# Reading a nanobody interface on a Streptomyces recombinase family protein

The target is a recombinase family protein from Streptomyces, and the sequence used here may be just one domain of it.

Target sequence: MASTQQDSQPAVPVRAVLYVCCERSLLRPALGAERAEEEGRAFAAERDITILETVTDPYGQPDPARRSGWQRVRELAHLGDIGMVIVRWPPSIAPEMPHDLRRRETSKLKEHGVDVRYSWAPPVAAGRPR

The binding site is mostly loops, with a few helical residues alongside. It mixes leucines and tryptophans with charged side chains, many of them arginines. Our binder is a 119-residue nanobody (VHH).

Starting sequence: EVQLVESGGGLVQAGGSLRLSCAASGFTFGYSTMGWYRQAPGKQRVVVASIMFDGYAEYPDSVKGRFTISRDNAKNTVYLQMNSLKPEDTAVYYCAKTDEWGYTLKLHWGQGTQVTVSS

Computed backbone of the complex, before any changes:
């Protein structure tokens, strides 16, 4: 009675929110947000991830809980509508210090089965050996 | 505390080149948008180059193609290469950074370096 074909069905695409909160450019204030959205959409397309909603916050509020856009991200997670949040890089969630804000938010999302993925990483010099 | 120290200014003939440097300290350099501003006598300080944390650069039309901003995150240094200089480029040049976070936008400035382009 063993069946080895149950995994041959097409995978259901992961549903994500694309969250944008990026620093201001000195010439074009919207540049950072535009580039983050373009990168996030490319990231999703390469991985067969469906973006359910794009949510943008203005840059400046370090606590995500006080941003209306991030409150929407939390709402989507609570409703069970998404399995992923795509952000450009960790500072889009919260500044490096205090580190607790990022951890608080990522842990809350994980409690609802929502992973955070980063669409950008800086170039890395040769890493340590495997 | 934030410190930005410009260097490399001087007197140069029209058509010449200069390279400005800005040594930065007191903040996480790799997270900041950096820029160069200039102020001619009797005029407001205006942006001439911007570079984001990821190296993406922008310029106003008045200097595009002649000026190049770059950053070296390992040395906490921003550069401005100025080529094909014109007398209208004469100004005090300032290195600038944005605040990383805050409720209001704030720019931090260096002391400036004088660039003088003679006819």
């Amino acid at each position: 009675m063993a069946s080895t074909q149950q995994d041959s069905q097409p995978a259901v695409p992961v549903r994500a929110v694309l969250y944008v909160c990026c620093e201001r450019s000195l010439l074009r204030p919207a540049l950072g947000a535009e580039r983050a959205e373009e990168e996030g959409r490319a990231f999703a397309a390469e991985r067969d991830i469906t973006i359910l909603e794009t949510v943008t916050d203005p840059y400046g509020q370090p606590d995500p809980a006080r941003r209306s856009g991030w409150q929407r991200v939390r709402e989507l997670a609570h409703l069970g509508d998404i399995g992923m949040v795509i952000v450009r890089w960790p500072p889009s969630i919260a500044p490096e210090m205090p580190h607790d804000l990022r951890r608080r938010e990522t842990s809350k999302l994980k409690e609802h089965g929502v992973d955070v993925r980063y669409s950008w990483a800086p170039p890395v010099a040769a890493g340590r050996p495997r | 505390e934030v410190q930005l120290v410009e260097s490399g200014g001087g007197l140069v003939q029209a058509g010449g080149s200069l390279r400005l440097s800005c040594a930065a300290s007191g903040f996480t350099f790799g997270y900041s948008t950096m820029g160069w501003y200039r102020q001619a006598p009797g005029k407001q300080r205006v942006v001439v180059a911007s570079i984001m944390f990821d190296g993406y650069a922008e310029y106003p039309d008045s200097v595009k193609g002649r000026f190049t901003i770059s950053r070296d995150n390992a040395k906490n240094t921003v550069y401005l290469q100025m080529n094909s200089l014109k007398p209208e480029d004469t100004a005090v040049y300032y290195c600038a950074k944005t605040d990383e976070w805050g409720y209001t936008l704030k720019l931090h400035w260096g002391q400036g370096t004088q660039v003088t382009v003679s006819s």

Every structure and binding effect described here is a model's prediction, and none is an experimental result. Residues are numbered sequentially along each chain, without an antibody numbering scheme. Each design mutates the template, meaning the best nanobody so far, and is compared with it.

## 1. E58->H

In the binder's CDR2, E58 forms a salt bridge with target R28, hydrogen-bonds to S25 and rests against L27 and L31. Would E58->H make a stronger or a weaker candidate for binding?

Much weaker, the prediction suggests. The model cannot place this variant reliably, so there are no new contacts to inspect. Histidine is mostly neutral and probably a poor substitute for a carboxylate beside an arginine. E58 stays.

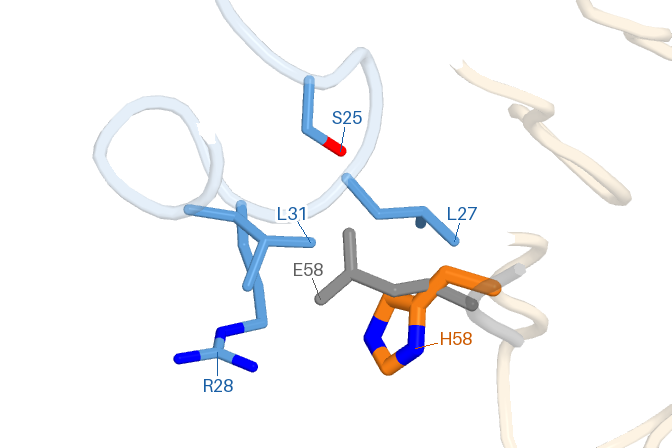
E58->H, with the old side chain in gray, the new one in orange and target S25, L27, R28 and L31 in blue. The close-ups each come from a single predicted structure, whose polar contacts are dashed; some don't hold up in repeat predictions, and the text doesn't count them.

## 2. F53->Y

The binder's F53, also in CDR2, lies against two target tryptophans, W89 and W120. Would you expect F53->Y to loosen the nanobody's hold?

No, the predicted hold tightens. Tyrosine keeps both tryptophan contacts and adds a hydrogen bond to target R88, while binder Y103 gains a backbone hydrogen bond to target R24. The likely advantage is a hydroxyl that finds a polar partner without disturbing the ring's packing. This design becomes the template.

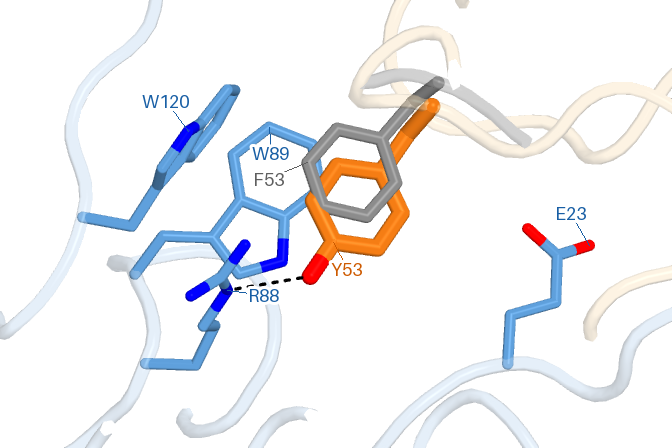
F53->Y beside target E23, R88, W89 and W120.

## 3. Y53->W

Y53->W replaces the tyrosine that now links target R88, W89 and W120. Is it expected to enhance or reduce affinity?

It is expected to reduce it sharply. Tryptophan touches all three residues and target E23 too, but the hydrogen bond to R88 disappears, as does the one from binder S50 to the backbone of target L26. The larger ring may nudge CDR2 out of position. The template keeps Y53.

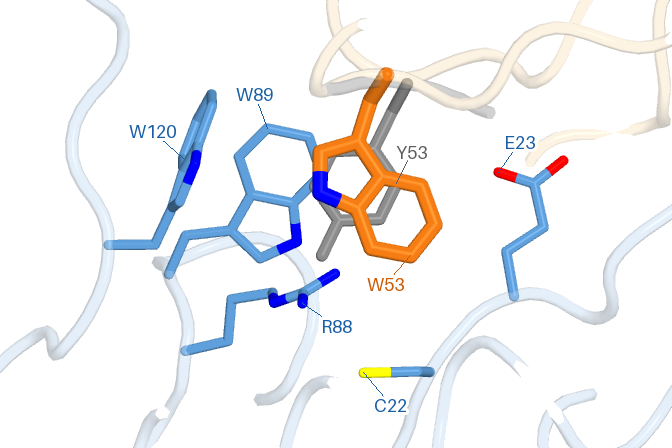
Y53->W among target C22, E23, R88, W89 and W120.

## 4. E58->R

In the current template, E58 hydrogen-bonds to target S25 and touches L27 and L31. Would E58->R count as an affinity-maturing mutation?

No, it badly erodes predicted affinity, and no dependable binding arrangement emerges. A long, positive side chain near target R28 plausibly brings both repulsion and crowding. The mutation is dropped.

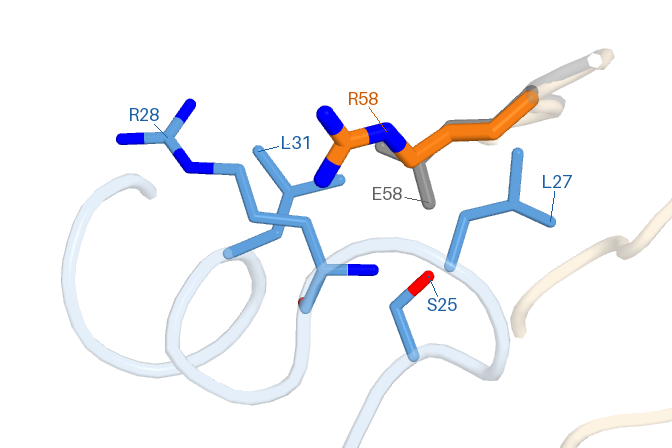
E58->R laid onto the template's pose, with target S25, L27, R28 and L31.

## 5. M34->L + S50->N

Binder M34 only grazes target L26, whereas S50 sits against that leucine and hydrogen-bonds to its backbone. Is M34->L + S50->N a stronger or a weaker candidate?

Weaker, according to the model. L34 remains peripheral, and N50 keeps the serine's contacts while adding a hydrogen bond to target S25. However, binder T33 loses its packing with target L26, and binder M52 parts from target S25 and G32. The extra bond may cost too much in surrounding fit, although either mutation could be responsible. Neither is kept.

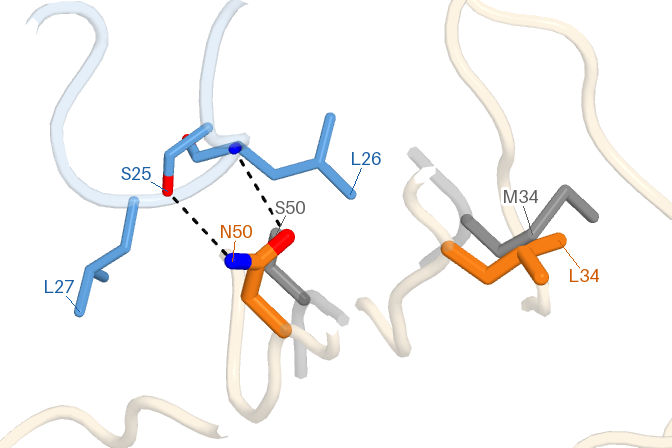
M34->L + S50->N with target S25, L26 and L27.

## 6. M34->G + E58->D

M34->G + E58->D removes a side chain that hardly reaches target L26 and shortens the acid touching target S25, L27 and L31. Would you expect the hold to loosen?

Yes, the modelled hold loosens. D58 retains those contacts and forms a salt bridge with target R28, but binder Y31 loses packing against target P91 and E96. Glycine at 34 might leave CDR1 less well supported, though the pair does not isolate that effect. The template stands.

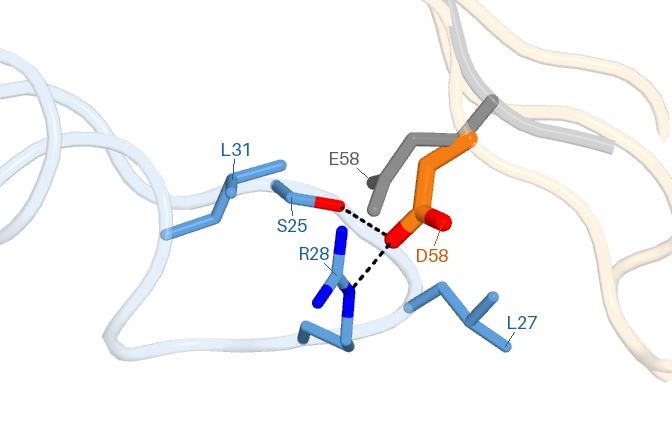
E58->D beside target S25, L27, R28 and L31.

## 7. L105->R

In the binder's CDR3, L105 makes only glancing contact with target R24. Should L105->R enhance or reduce affinity?

A reduction is predicted. The new arginine lies against target R24, bringing two positive charges together, and binder Y103 loses its backbone hydrogen bond to that same residue. Repulsion probably outweighs the added contact, so L105 remains.

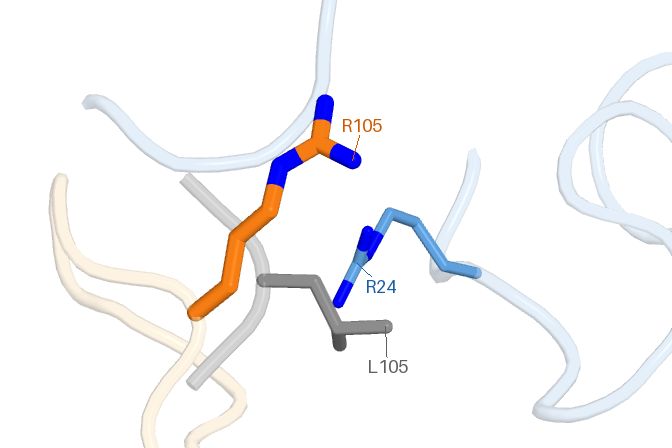
L105->R next to target R24.

## 8. S50->R + D99->P

Binder S50 holds target L26 through packing and a hydrogen bond, while D99 in CDR3 has no consistent target partner. Would S50->R + D99->P mature affinity?

No, computed affinity falls steeply, and the model settles on no convincing complex. Arginine may be too large for the serine's space, and proline may distort CDR3 by restricting its backbone. We cannot separate the two effects, and both mutations are discarded.

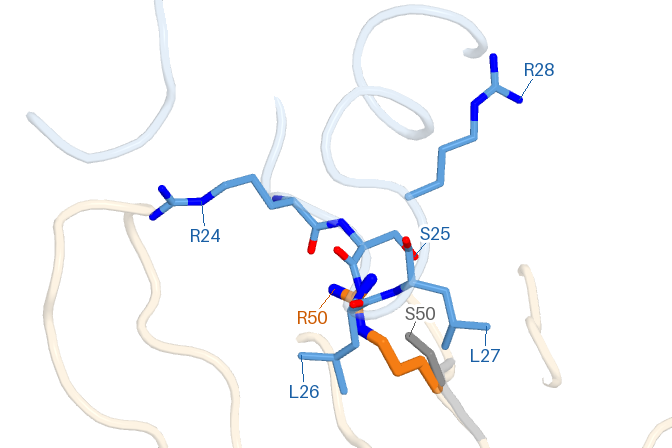
S50->R laid onto the template's pose, alongside target R24 through R28.

## 9. G30->I

G30, in the binder's CDR1, scarcely meets target W89. Does G30->I give a stronger or a weaker candidate?

A weaker one, by prediction. Isoleucine makes no more contact than glycine does, and the interface contacts do not explain the result. The loop may simply favor glycine's backbone freedom. G30 is retained.

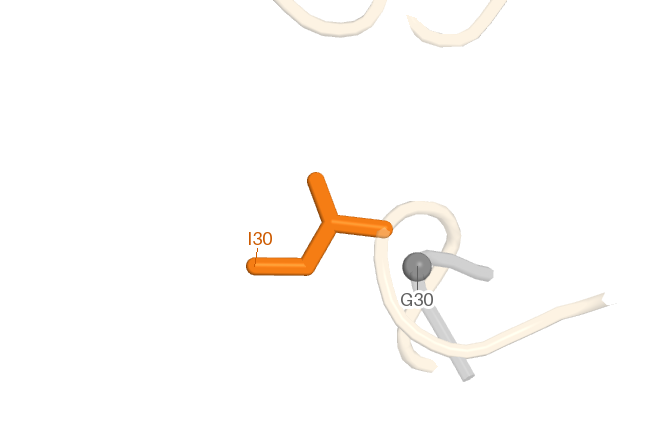
G30->I, with no target residue close enough to be drawn.

## 10. G102->E

In the template's CDR3, G102 just brushes target G60. Would you expect G102->E to loosen the binder's grip?

No, the grip is predicted to tighten. E102 makes a backbone hydrogen bond to target R24. Its neighbor W101 gains one to target Y59, along with a contact to R67. Since these bonds involve backbone, the benefit may come from how the loop sits more than from the added charge. E102 joins Y53 in the template.

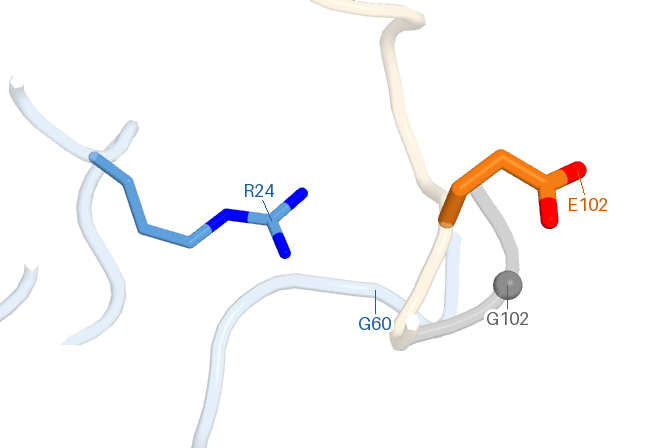
G102->E with target R24 and G60.

## 11. Y31->L

The binder's Y31 rests on target W89 and P91. Is Y31->L expected to be affinity-enhancing or affinity-reducing?

It is expected to be reducing. Leucine still meets W89 but misses P91, and binder Y103 loses contact with target P58. A flat aromatic ring probably spans this patch better than a shorter, branched side chain. Y31 stays.

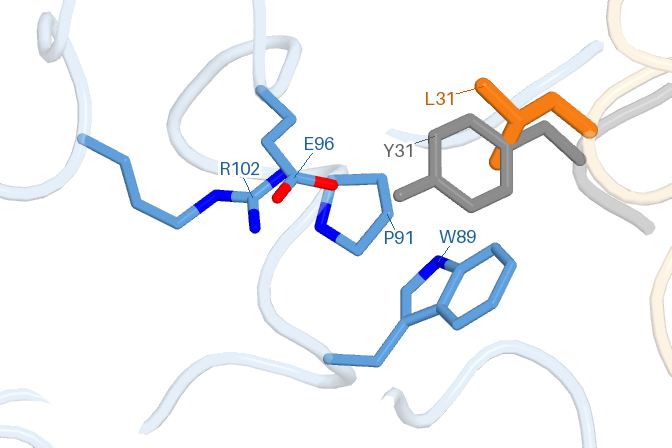
Y31->L near target W89, P91, E96 and R102.

## 12. Y53->F + W101->Y

Binder Y53 hydrogen-bonds to target R88, while binder W101 spreads across target Y59, G60, Q61, P62, R67 and P95. Would Y53->F + W101->Y be an affinity-maturing change?

No, it erodes modelled affinity. F53 touches target R88, W89 and W120 but lacks the hydrogen bond, and Y101 keeps only target P62. Design 2 already favors tyrosine at 53. The smaller footprint at 101 may add to the cost, but it is not tested alone. Neither mutation carries forward.

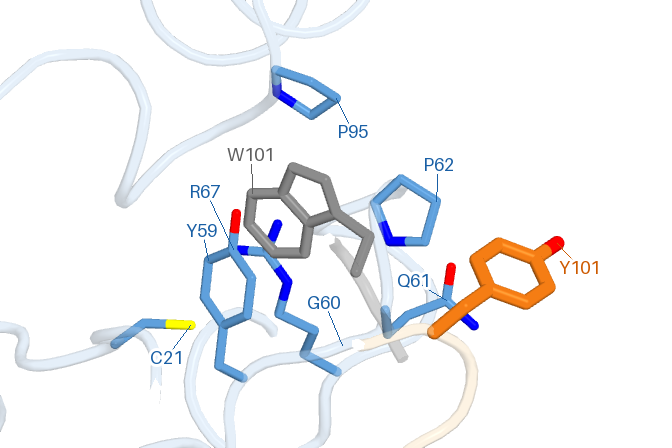
W101->Y with target Y59, G60, Q61, P62, R67 and P95.

## 13. M52->D

In CDR2, binder M52 nestles against target E23, S25 and G32. Would M52->D be a stronger or a weaker candidate?

Far weaker, the model suggests, and it finds no reliable way to dock the variant. Aspartate gives up methionine's flexible, nonpolar reach and probably puts a negative charge near target E23. The template keeps M52.

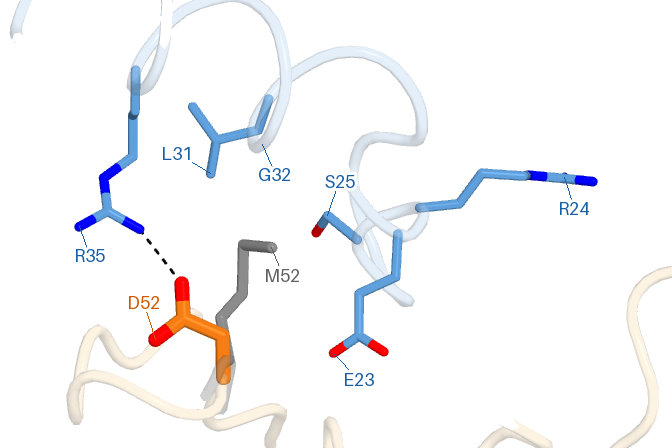
M52->D among target E23, R24, S25, L31, G32 and R35.

## 14. Y53->N

Y53->N puts a small amide in place of the tyrosine that touches target W89 and W120 and bonds to R88. Would you expect the hold to loosen?

Yes, the predicted hold loosens greatly. Asparagine retains only the W89 contact, and binder E102 loses its backbone hydrogen bond to target R24. Polarity alone seems insufficient. Of the four residues tried here, only tyrosine combines ring packing with a hydrogen bond to R88, and it stays.

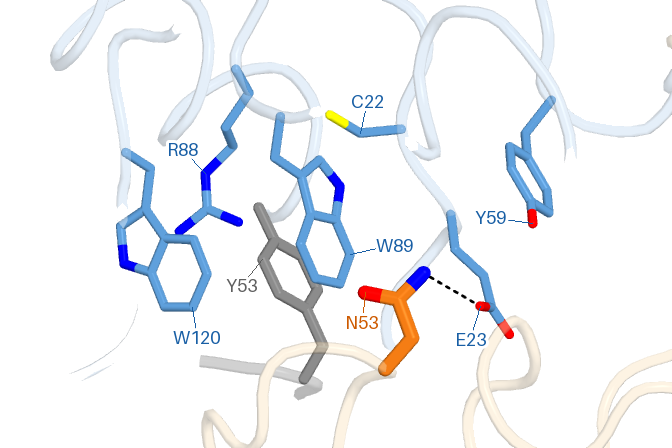
Y53->N with target E23, Y59, R88, W89 and W120.

## 15. M52->E + E100->N

Binder M52 contacts target E23, S25 and G32, whereas binder E100 only skims target Y59. Should M52->E + E100->N raise or lower affinity?

It is expected to lower it substantially. E52 hydrogen-bonds to target S25 but loses the methionine's packing, and N100 stays marginal. Binder S50 also loses its hydrogen bonds to target S25 and L26. Together with design 13, this suggests that an acid suits position 52 poorly, though N100 may contribute. The template is unchanged.

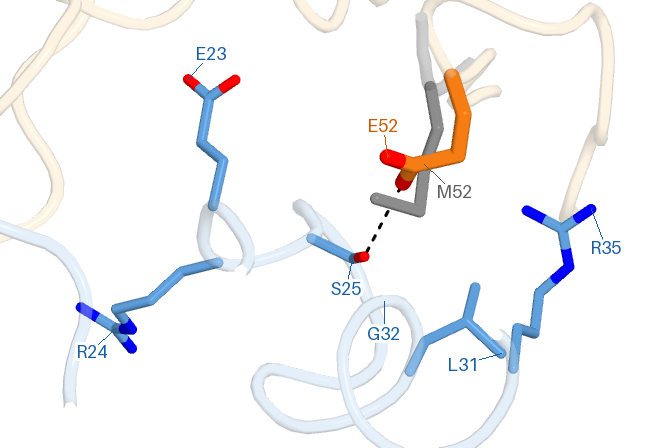
M52->E beside target E23, R24, S25, L31, G32 and R35.

## 16. D54->Y

The binder's D54 forms salt bridges with target R35 and R88 and touches W120. Would D54->Y mature affinity?

No, predicted affinity drops heavily, leaving no trustworthy complex to examine. A compact carboxylate can pair with both arginines at once. Tyrosine removes that charge and adds bulk, either of which could disrupt the fit. D54 remains.

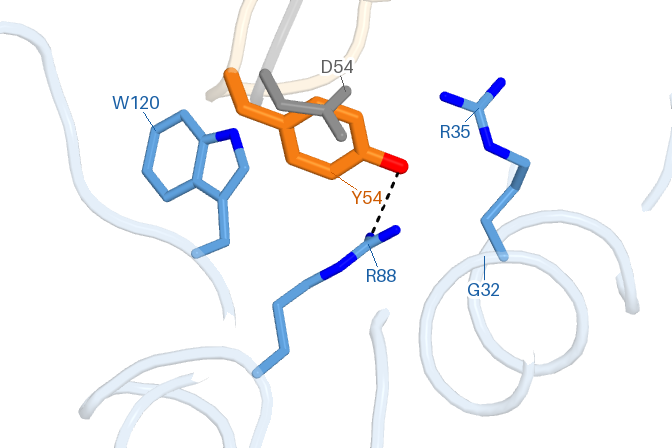
D54->Y with target G32, R35, R88 and W120.

## 17. G35->M

Binder G35 is in only faint contact with target L26. Does G35->M make a stronger or a weaker candidate?

A much weaker one in the prediction, with no clear bound position. Glycine may matter for the room it leaves, since target L26 also sits against binder Y37 and S50, and methionine could crowd that space. The template keeps G35.

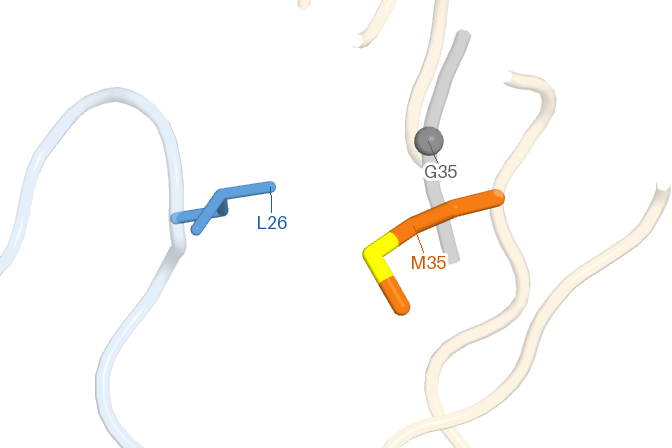
G35->M next to target L26.

## 18. T98->A + K106->T

In CDR3, binder T98 hydrogen-bonds to target E23, while K106 has no lasting contact with the target. Would you expect T98->A + K106->T to loosen the hold?

No, the computed hold tightens. A98 only grazes target E23 and L26, and T106 finds no steady partner. Elsewhere, binder T33 gains a backbone hydrogen bond to target E23, and binder Y31 trades target W89 for contact with P95 and a hydrogen bond to the backbone of E96. Binder S50 loses its bond to target S25, as does binder W101 to target Y59.

The interface may be settling into a better overall fit, but these exchanges give no clear explanation, and neither mutation can take the credit alone. Both enter the template.

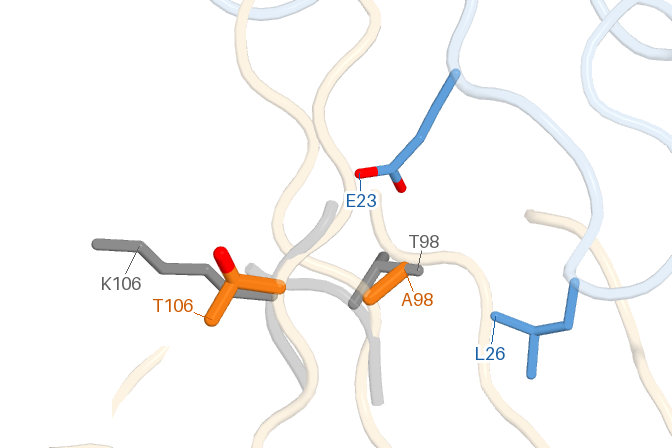
T98->A + K106->T with target E23 and L26.

## The resulting nanobody

Design 18 is the best overall. It carries F53->Y + T98->A + G102->E + K106->T, ranks far above the start in predicted binding and has a confidently modelled interface.

Final sequence: EVQLVESGGGLVQAGGSLRLSCAASGFTFGYSTMGWYRQAPGKQRVVVASIMYDGYAEYPDSVKGRFTISRDNAKNTVYLQMNSLKPEDTAVYYCAKADEWEYTLTLHWGQGTQVTVSS

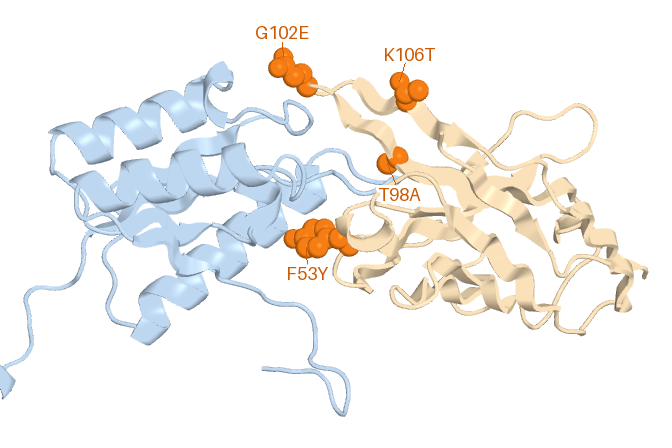
The whole final complex, with the target in pale blue, the binder in pale orange and side chains that differ from the start as orange spheres.

## What this target wants from a binder

The predictions put much of the interface on CDR2. They favor methionine over an acid at 52, against target S25 and G32. At 53 they favor tyrosine, which meets target W89 and W120 while hydrogen-bonding to R88. Acids are preferred at 54, paired with target R35 and R88, and at 58, near target S25 and R28.

Around target L26, the modelled binder packs with T33, Y37 and S50, and small residues appear to suit 35 and 50. In CDR1, glycine is favored at 30 and tyrosine at 31. The preferred CDR3 keeps the broad ring of W101 against target G60 through P62, with glutamate at 102 and the A98 and T106 pair.

The predictions argue against arginine facing target R24 or R28, an acid at binder 52, a long side chain at binder 35 and replacing the carboxylates at 54 or 58. They also caution against judging a mutation by one new bond, since designs can gain a hydrogen bond or salt bridge, lose packing elsewhere and rank lower.